# Mutating a minibinder against a Devosiaceae peptidase A2 domain

The starting design was a 91-residue minibinder that lay with a four-stranded sheet against its target, a peptidase A2 domain-containing protein from Devosiaceae. All structures and outcomes described here were computed, and none was measured in an assay.

Target sequence, possibly a single domain of the protein: MRCIPIRIEAIGLIVRMGLALPKSEGGKDNIHWIDALIDTGATHTSVSVEIAVAVSLPNVGEDEMITPAGRVAIDLFHGDLALDPDMPTLFRDRRLAGLIHRQPEFDAVLGMDMLSKGVLTFDGPAKTATFCW

Starting binder sequence: MRRPLSGEPVDDSRAALRLLRRHARELLAEHGVTRLPPIDGDPAVVGDDNPLYAFSVPDDSGDPDYFNYFVFVISSDIRLERVYARRFRRQ

Here is the predicted structure of the unmutated complex.
Amino acid sequence: MRCIPIRIEAIGLIVRMGLALPKSEGGKDNIHWIDALIDTGATHTSVSVEIAVAVSLPNVGEDEMITPAGRVAIDLFHGDLALDPDMPTLFRDRRLAGLIHRQPEFDAVLGMDMLSKGVLTFDGPAKTATFCW
Amino acid sequence: MRRPLSGEPVDDSRAALRLLRRHARELLAEHGVTRLPPIDGDPAVVGDDNPLYAFSVPDDSGDPDYFNYFVFVISSDIRLERVYARRFRRQ
């Protein structure tokens, strides 16, 4: 079982998440580490389009996202994800939603598709949080 | 606070901006946009220190329901390496 620390920030729980060109697409496990907001309310993991383009993730289709203003078309990207910068574990062939927003606090959203693979622990009184898988 | 999208600027930032504007103009024309907006704001650096610029422009049709989003990645030798361009309809 591997465990990583989660930073408790004013906006929420922030974890280091790696992105790599998929090995199935010729990737060499060159991992680009970014900040992801942990969001149990998100069904799918997403990444800002700027990051997906910078990492050269393949654009593999389109989907729609429901916003308060209605349905918005978004691009889908194919990527490998990583957890634990010190001893990386790769999760291959993930489909990532591409968002056109820039937040100062995070570059991505780690959703239930990834969170369901492990145990998320948040202890408010102890001011600790971890994700283990 | 917004994390700066930075590393060292491209070696000649004025040359990089002129290159971006030339290629952006070609891409914008493909999407019906005839006026290049100011390219400003902090560049982004991800991975191998390739700066990028991201911005939206009004659709050239003038229709407020539409805008165009661009991401331009510049290599260290001041070449336009990757471009993302997509027209969005506001909902």
């Amino acid at each position: 079982m591997r465990c990583i620390p989660i930073r408790i920030e004013a906006i929420g729980l922030i974890v280091r998440m790696g992105l790599a060109l998929p090995k199935s697409e010729g990737g060499k496990d060159n991992i680009h580490w970014i900040d992801a907001l942990i969001d149990t309310g998100a069904t799918h993991t997403s990444v800002s389009v700027e990051i997906a383009v910078a990492v050269s993730l393949p654009n593999v289709g389109e989907d729609e996202m429901i916003t308060p203003a209605g349905r918005v078309a978004i691009d889908l990207f194919h990527g490998d994800l990583a957890l634990d910068p010190d001893m990386p574990t790769l999760f291959r062939d993930r489909r990532l939603a591409g968002l056109i927003h820039r937040q100062p606090e995070f570059d991505a959203v780690l959703g239930m598709d990834m969170l369901s693979k492990g145990v998320l622990t948040f202890d408010g009184p102890a001011k600790t949080a971890t994700f283990c898988w | 606070m917004r994390r700066p999208l930075s590393g060292e600027p491209v070696d000649d930032s004025r040359a990089a901006l002129r290159l971006l504007r030339r290629h952006a103009r070609e891409l914008l024309a493909e999407h019906g946009v005839t006026r290049l907006p100011p390219i400003d704001g902090d560049p982004a650096v991800v991975g191998d220190d390739n700066p990028l610029y991201a911005f939206s422009v009004p659709d050239d049709s003038g229709d407020p329901d539409y805008f165009n989003y661009f991401v331009f990645v510049i290599s260290s030798d001041i070449r336009l390496e990757r471009v993302y361009a997509r027209r969005f309809r506001r909902q």

The binder's Val46, Leu52, Ala54 and Val71 covered a target helix bearing Glu50, Ile51, Val53 and Ala54. Binder Phe67, Tyr69 and Phe88 gathered around the target's loop residue Ile100, while Tyr84 and Arg86 reached acidic side chains on the target's strands. Near the binder's N-terminus, Arg2 and Arg3 lay close to the like-charged target residues Arg102 and Arg16, respectively. Each round mutated the running best, which was initially this design.

## Round 1: Y84L, R86H and Q91Y

With Y84L, R86H and Q91Y together, predicted affinity was lower, and the variant could not be placed reliably. On the binder's fourth strand, Tyr84 had hydrogen-bonded to target Asp75, and Arg86 had formed salt bridges with Glu62 and Asp75. The binder's terminal Gln91 had bonded to the backbone of target Arg71. Leucine lacks a hydroxyl and histidine is short and mostly uncharged, so weaker polar pairing was plausible, although no single mutation could be blamed.

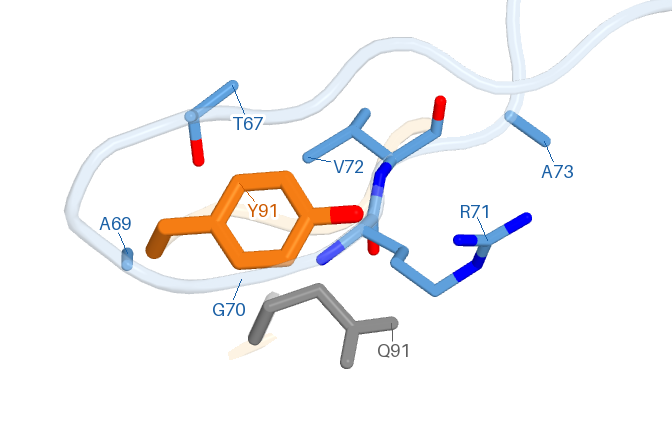
Q91Y overlaid on the earlier pose near target Ala69 to Ala73, with the old side chain gray, the new one orange and target residues blue. The close-ups each come from a single predicted structure, whose polar contacts are dashed; the text counts only contacts that most of the models share.

## Round 2: V83A

V83A was predicted to be harmless, though no improvement, and was not retained. Neither side chain at this fourth-strand position touched the target steadily, which probably explained the tolerance. Elsewhere, binder Arg86 gained contact with target Ala73, Arg2 moved away from target Arg102, and Gln91 lost its hydrogen bond.

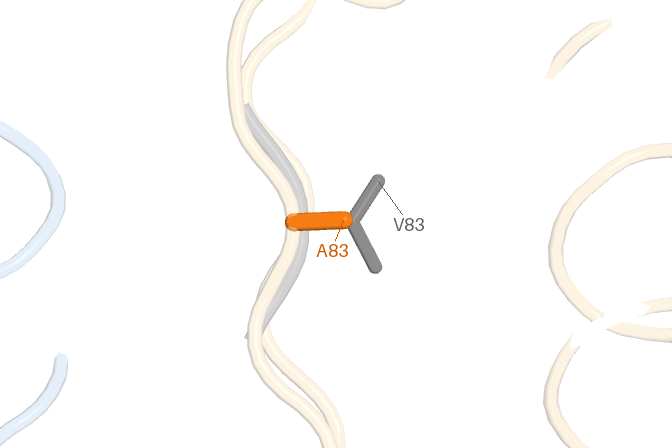
V83A, with no target residue near enough to be drawn.

## Round 3: Y69N

The modelled interface deteriorated with Y69N, which left no dependable pose. From the binder's third strand, Tyr69 had hydrogen-bonded to target Glu50 and rested against both Glu50 and Ile100. Asparagine can also donate a hydrogen bond, but probably lacked the reach and ring surface to span the two.

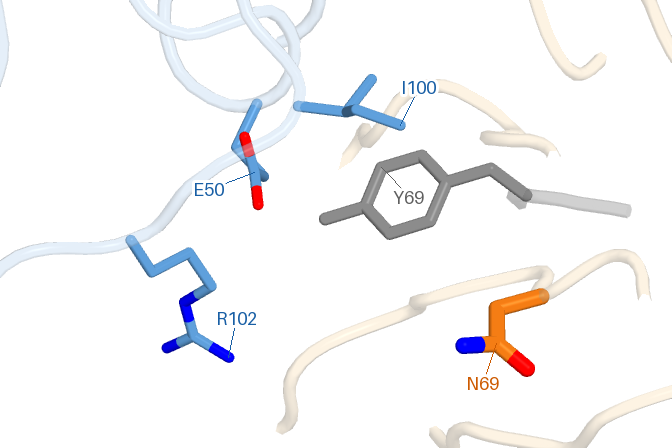
Y69N superimposed on the earlier pose, with target Glu50, Ile100 and Arg102.

## Round 4: V71P

V71P was expected to hurt binding. The binder's third-strand Val71 had lain against Glu50 and Val53 of the target helix, whereas the proline variant found no convincing placement. Proline has no backbone amide hydrogen and fits poorly within a sheet, so it may have distorted the binding face.

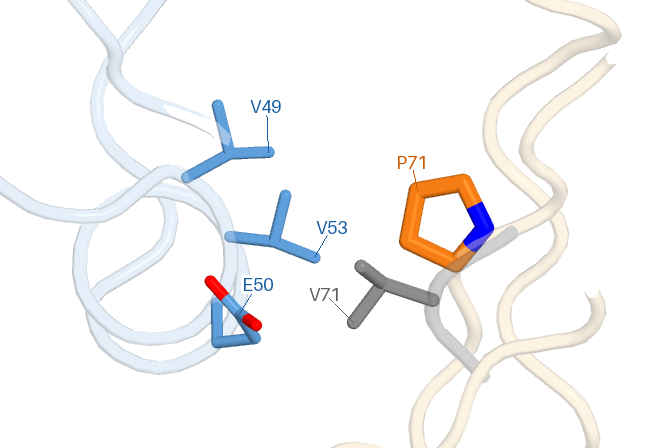
V71P laid onto the earlier pose beside target Val49, Glu50 and Val53.

## Round 5: R2Q, V71Y and F88R

The combination of R2Q, V71Y and F88R was predicted to be harmful, and its position on the target was uncertain. Glutamine removed the binder's loop charge near target Arg102, but tyrosine put a large ring where Val71 had met the helix, and arginine replaced the fourth-strand phenylalanine touching target Ile100. Crowding or lost nonpolar contact could each have been responsible.

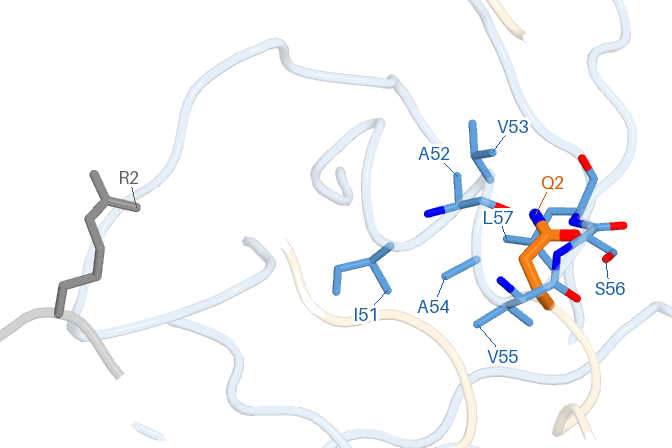
R2Q in the variant overlaid on the earlier pose, with target residues Ile51 to Leu57.

## Round 6: R86I

Predicted affinity fell with R86I alone, and no trustworthy pose emerged. Isoleucine favors strands, but it could not reproduce the salt bridges from binder Arg86 to target Glu62 and Asp75. This suggested that the acidic patch needed a long, positively charged partner, consistent with the histidine variant in round 1.

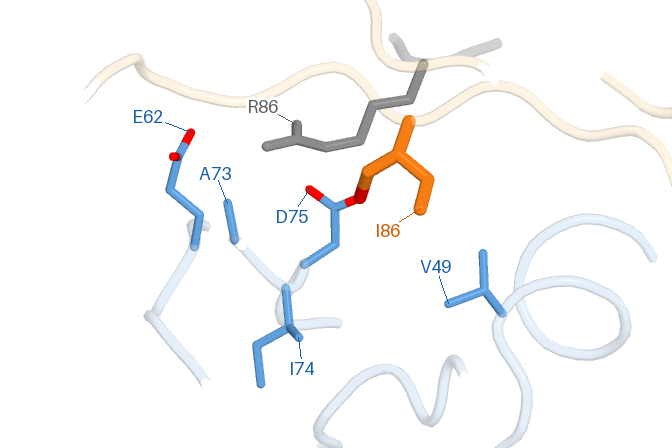
R86I with target Glu62, Asp75 and neighboring residues.

## Round 7: R82H

R82H lowered predicted affinity and left the docking unresolved. On the binder's fourth strand, Arg82 had leaned on target Val53 and hydrogen-bonded to target Ser56. A stiff imidazole ring may have fitted this spot less easily than the flexible arginine chain.

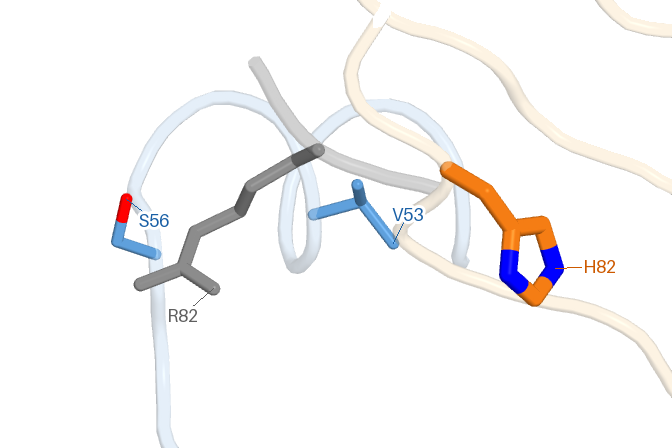
R82H placed on the earlier pose next to target Val53 and Ser56.

## Round 8: R2Q, D42L and R86E

Together, R2Q, D42L and R86E were expected to hurt, and the variant had no reliable binding mode. Of the binder's loop residues, Arg2 had touched target Arg102 and Pro104, while Asp42 had made no steady contact. Glutamate at position 86 would have faced target Glu62 and Asp75 with their own charge, a likely liability that this round did not isolate.

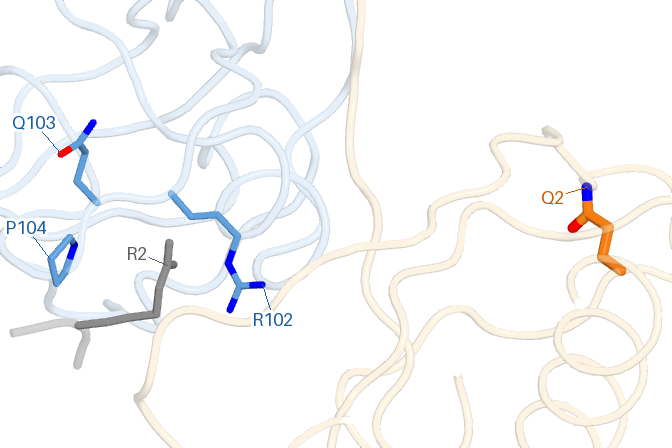
R2Q superimposed on the earlier pose near target Arg102, Gln103 and Pro104.

## Round 9: L5Y, R82L and Y84F

When L5Y, R82L and Y84F were combined, the modelled interface deteriorated and the pose became doubtful. The binder's loop residue Leu5 had had no steady partner. Leucine at 82 could not hydrogen-bond to target Ser56, and phenylalanine at 84 kept the ring but lacked the hydroxyl that had engaged target Asp75. Their separate effects remained unknown, and the starting design was still the running best.

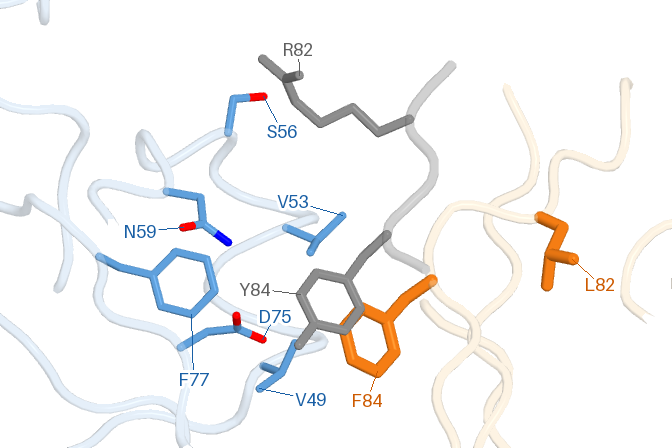
Y84F and R82L with target Val49, Val53, Ser56, Asn59, Asp75 and Phe77.

## Round 10: P58F, I78K and V83A

With P58F, I78K and V83A, predicted affinity was far higher, and all three were carried into the new running best. Pro58, on the binder's second strand, had made no steady contact, but phenylalanine reached target Ile100, adding another ring around that hydrophobic side chain. Fourth-strand positions 78 and 83 stayed out of the interface.

Elsewhere, binder Asp42 gained a backbone hydrogen bond to target Arg102. Binder Ser56 now touched and hydrogen-bonded to target Glu50, while Tyr69 lost its bond to that residue and Arg2 stopped resting on Arg102. V83A had been neutral alone and Phe58 offered an attractive explanation, but its contribution was not separated from that of I78K or the combination.

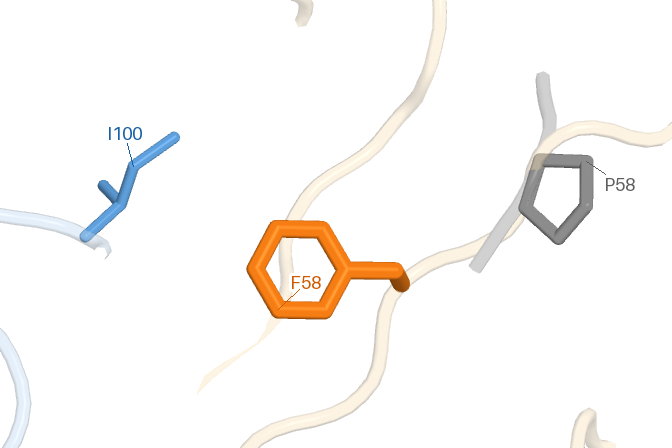
P58F beside target Ile100, with the old binder laid onto the new pose.

## Round 11: M1Y

M1Y left predicted affinity about the same and was not kept. In the binder's N-terminal loop, a backbone hydrogen bond from Met1 to target Asp107 gave way to tyrosine packing against that residue, and Arg2 drew away from target Arg102. The exchange seemed to matter little at this chain end.

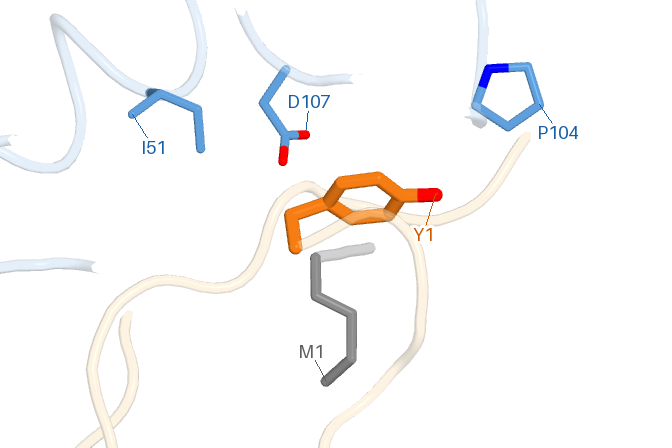
M1Y with target Ile51, Pro104 and Asp107.

## Round 12: V73P

V73P was predicted to be severely harmful. Val73, on the binder's third strand, had covered target Val53 and Ala54, but with proline the complex could not be modelled with confidence. As at position 71, proline probably disturbed the strand as well as removing a well-fitting hydrophobic side chain.

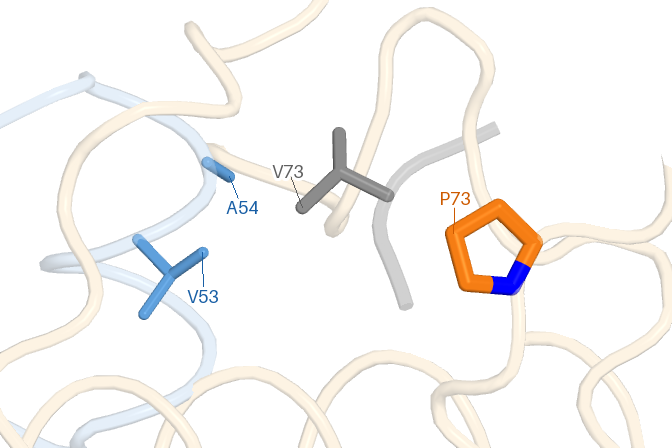
V73P overlaid on the earlier pose at target Val53 and Ala54.

## Round 13: A44V

The modelled interface improved with A44V, which joined the running best. On the binder's first strand, Ala44 had only grazed target Glu50 and Ile51, whereas valine settled against both and against Arg102. Its two extra methyl groups appeared to fill a small gap between the target's helix and loop. Binder Arg2 meanwhile lost both its proximity to target Arg102 and a salt bridge to Asp107.

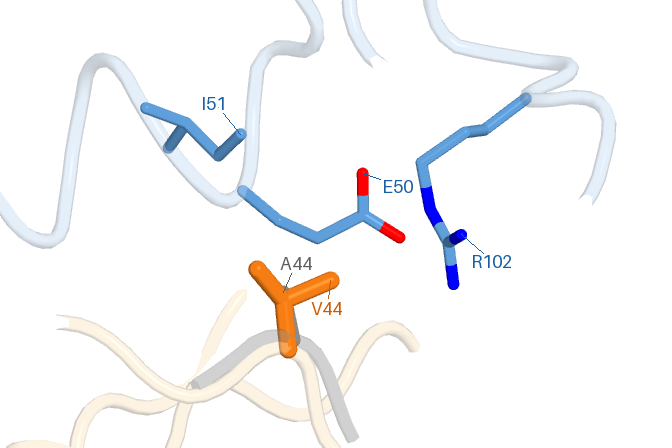
A44V among target Glu50, Ile51 and Arg102.

## Round 14: V44I

Enlarging the same side chain with V44I was expected to hurt, so valine stayed. Isoleucine still touched target Glu50, Ile51 and Arg102, and the contacts therefore did not explain the decline. One reading was that the space was too large for alanine yet too tight for isoleucine.

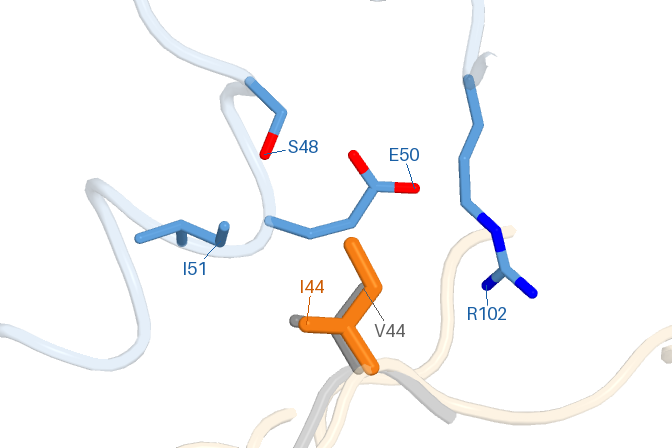
V44I with target Ser48, Glu50, Ile51 and Arg102.

## Round 15: R82G

R82G was predicted to be helpful and was carried forward. Binder Arg82 had by now been hydrogen-bonding to the backbone of target Val53 and Ala54 and lying against Val53 and Ser56, while glycine merely brushed Val53. However, binder Tyr84 gained contact with target Phe77, and Arg86 with Glu62. Removing bulk may have let the fourth strand sit closer. That would fit the poorer histidine and leucine variants, although both arose in an earlier background and leucine was never tried alone.

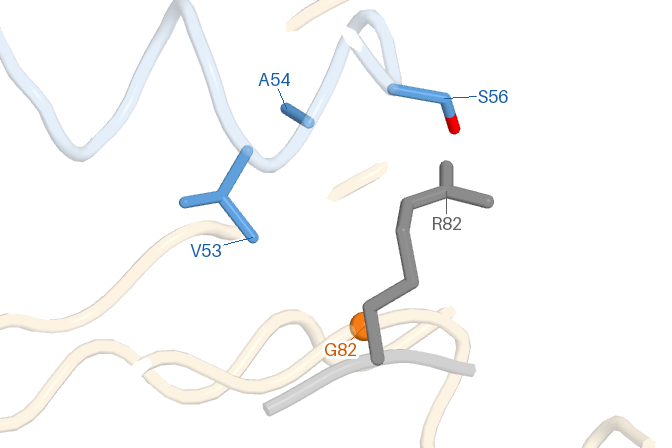
R82G near target Val53, Ala54 and Ser56.

## Round 16: P43E, V71A and Y84I

Predicted affinity was far lower with P43E, V71A and Y84I, and no credible pose remained. The binder's loop residue Pro43 had hardly reached target Arg102. Val71, by contrast, had contacted target Val49, Glu50 and Val53, and Tyr84 had spanned Val49, Val53 and Phe77 while hydrogen-bonding to Asp75. Shrinking these neighbors probably hollowed out the interface, though the effects of the three mutations could not be separated.

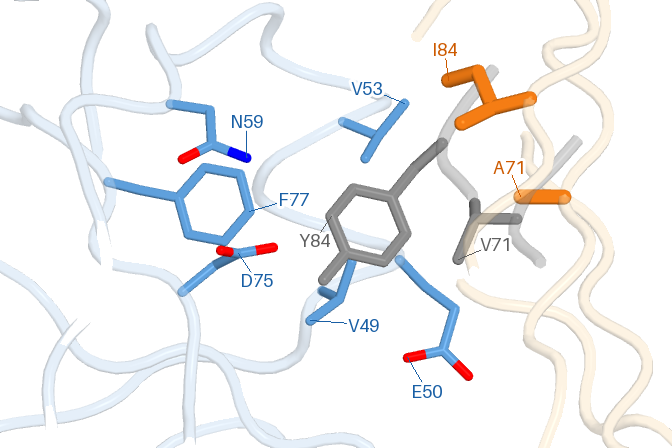
Y84I and V71A laid onto the earlier pose, with target Val49, Glu50, Val53, Asn59, Asp75 and Phe77.

## Round 17: V46A

The modelled interface deteriorated with V46A, and the mutation was discarded. The binder's first-strand Val46 had fitted against target His32 and Ala54, which alanine scarcely reached. As at position 44, a lone methyl group seemed too small to fill the space.

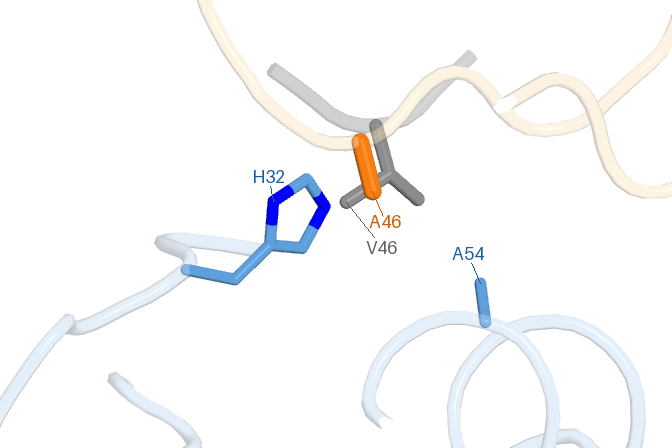
V46A beside target His32 and Ala54.

## The best design and what the target favors

The best design came from round 15 and carried A44V, P58F, I78K, R82G and V83A. Its predicted affinity was far higher than that of the start, and its interface was modelled with confidence.

Final binder sequence: MRRPLSGEPVDDSRAALRLLRRHARELLAEHGVTRLPPIDGDPVVVGDDNPLYAFSVFDDSGDPDYFNYFVFVISSDKRLEGAYARRFRRQ

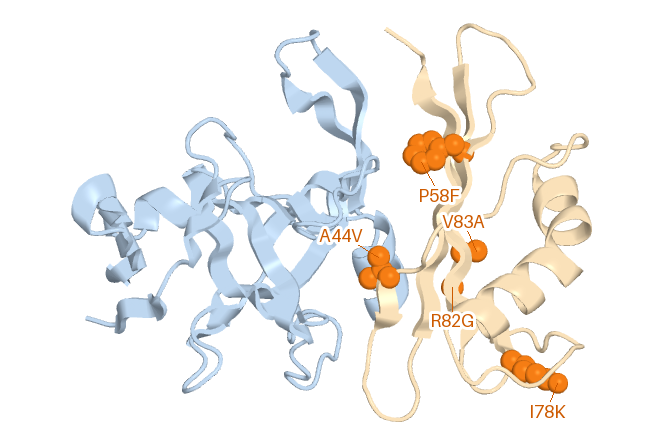
The whole final complex, with the target pale blue, the binder pale orange and side chains that differ from the start as orange spheres.

The predictions favored compact hydrophobic side chains over the target helix, with valine at binder positions 44, 46, 71 and 73. Around target Ile100 they favored aromatic rings, supplied by binder Phe58, Phe67, Tyr69 and Phe88, although only Tyr69 was tested alone. In the final model, target Glu50 accepted hydrogen bonds from binder Ser56 and Tyr69. The acidic patch of target Glu62 and Asp75 was best served by arginine at binder position 86, with Tyr84 bonding to Asp75 and covering the adjacent hydrophobic surface. Position 82 did best with glycine.

The predictions argued against proline in the third strand, loss of the positive charge at 86, a short side chain at 69, histidine at 82, alanine at 44 or 46, and isoleucine at 44.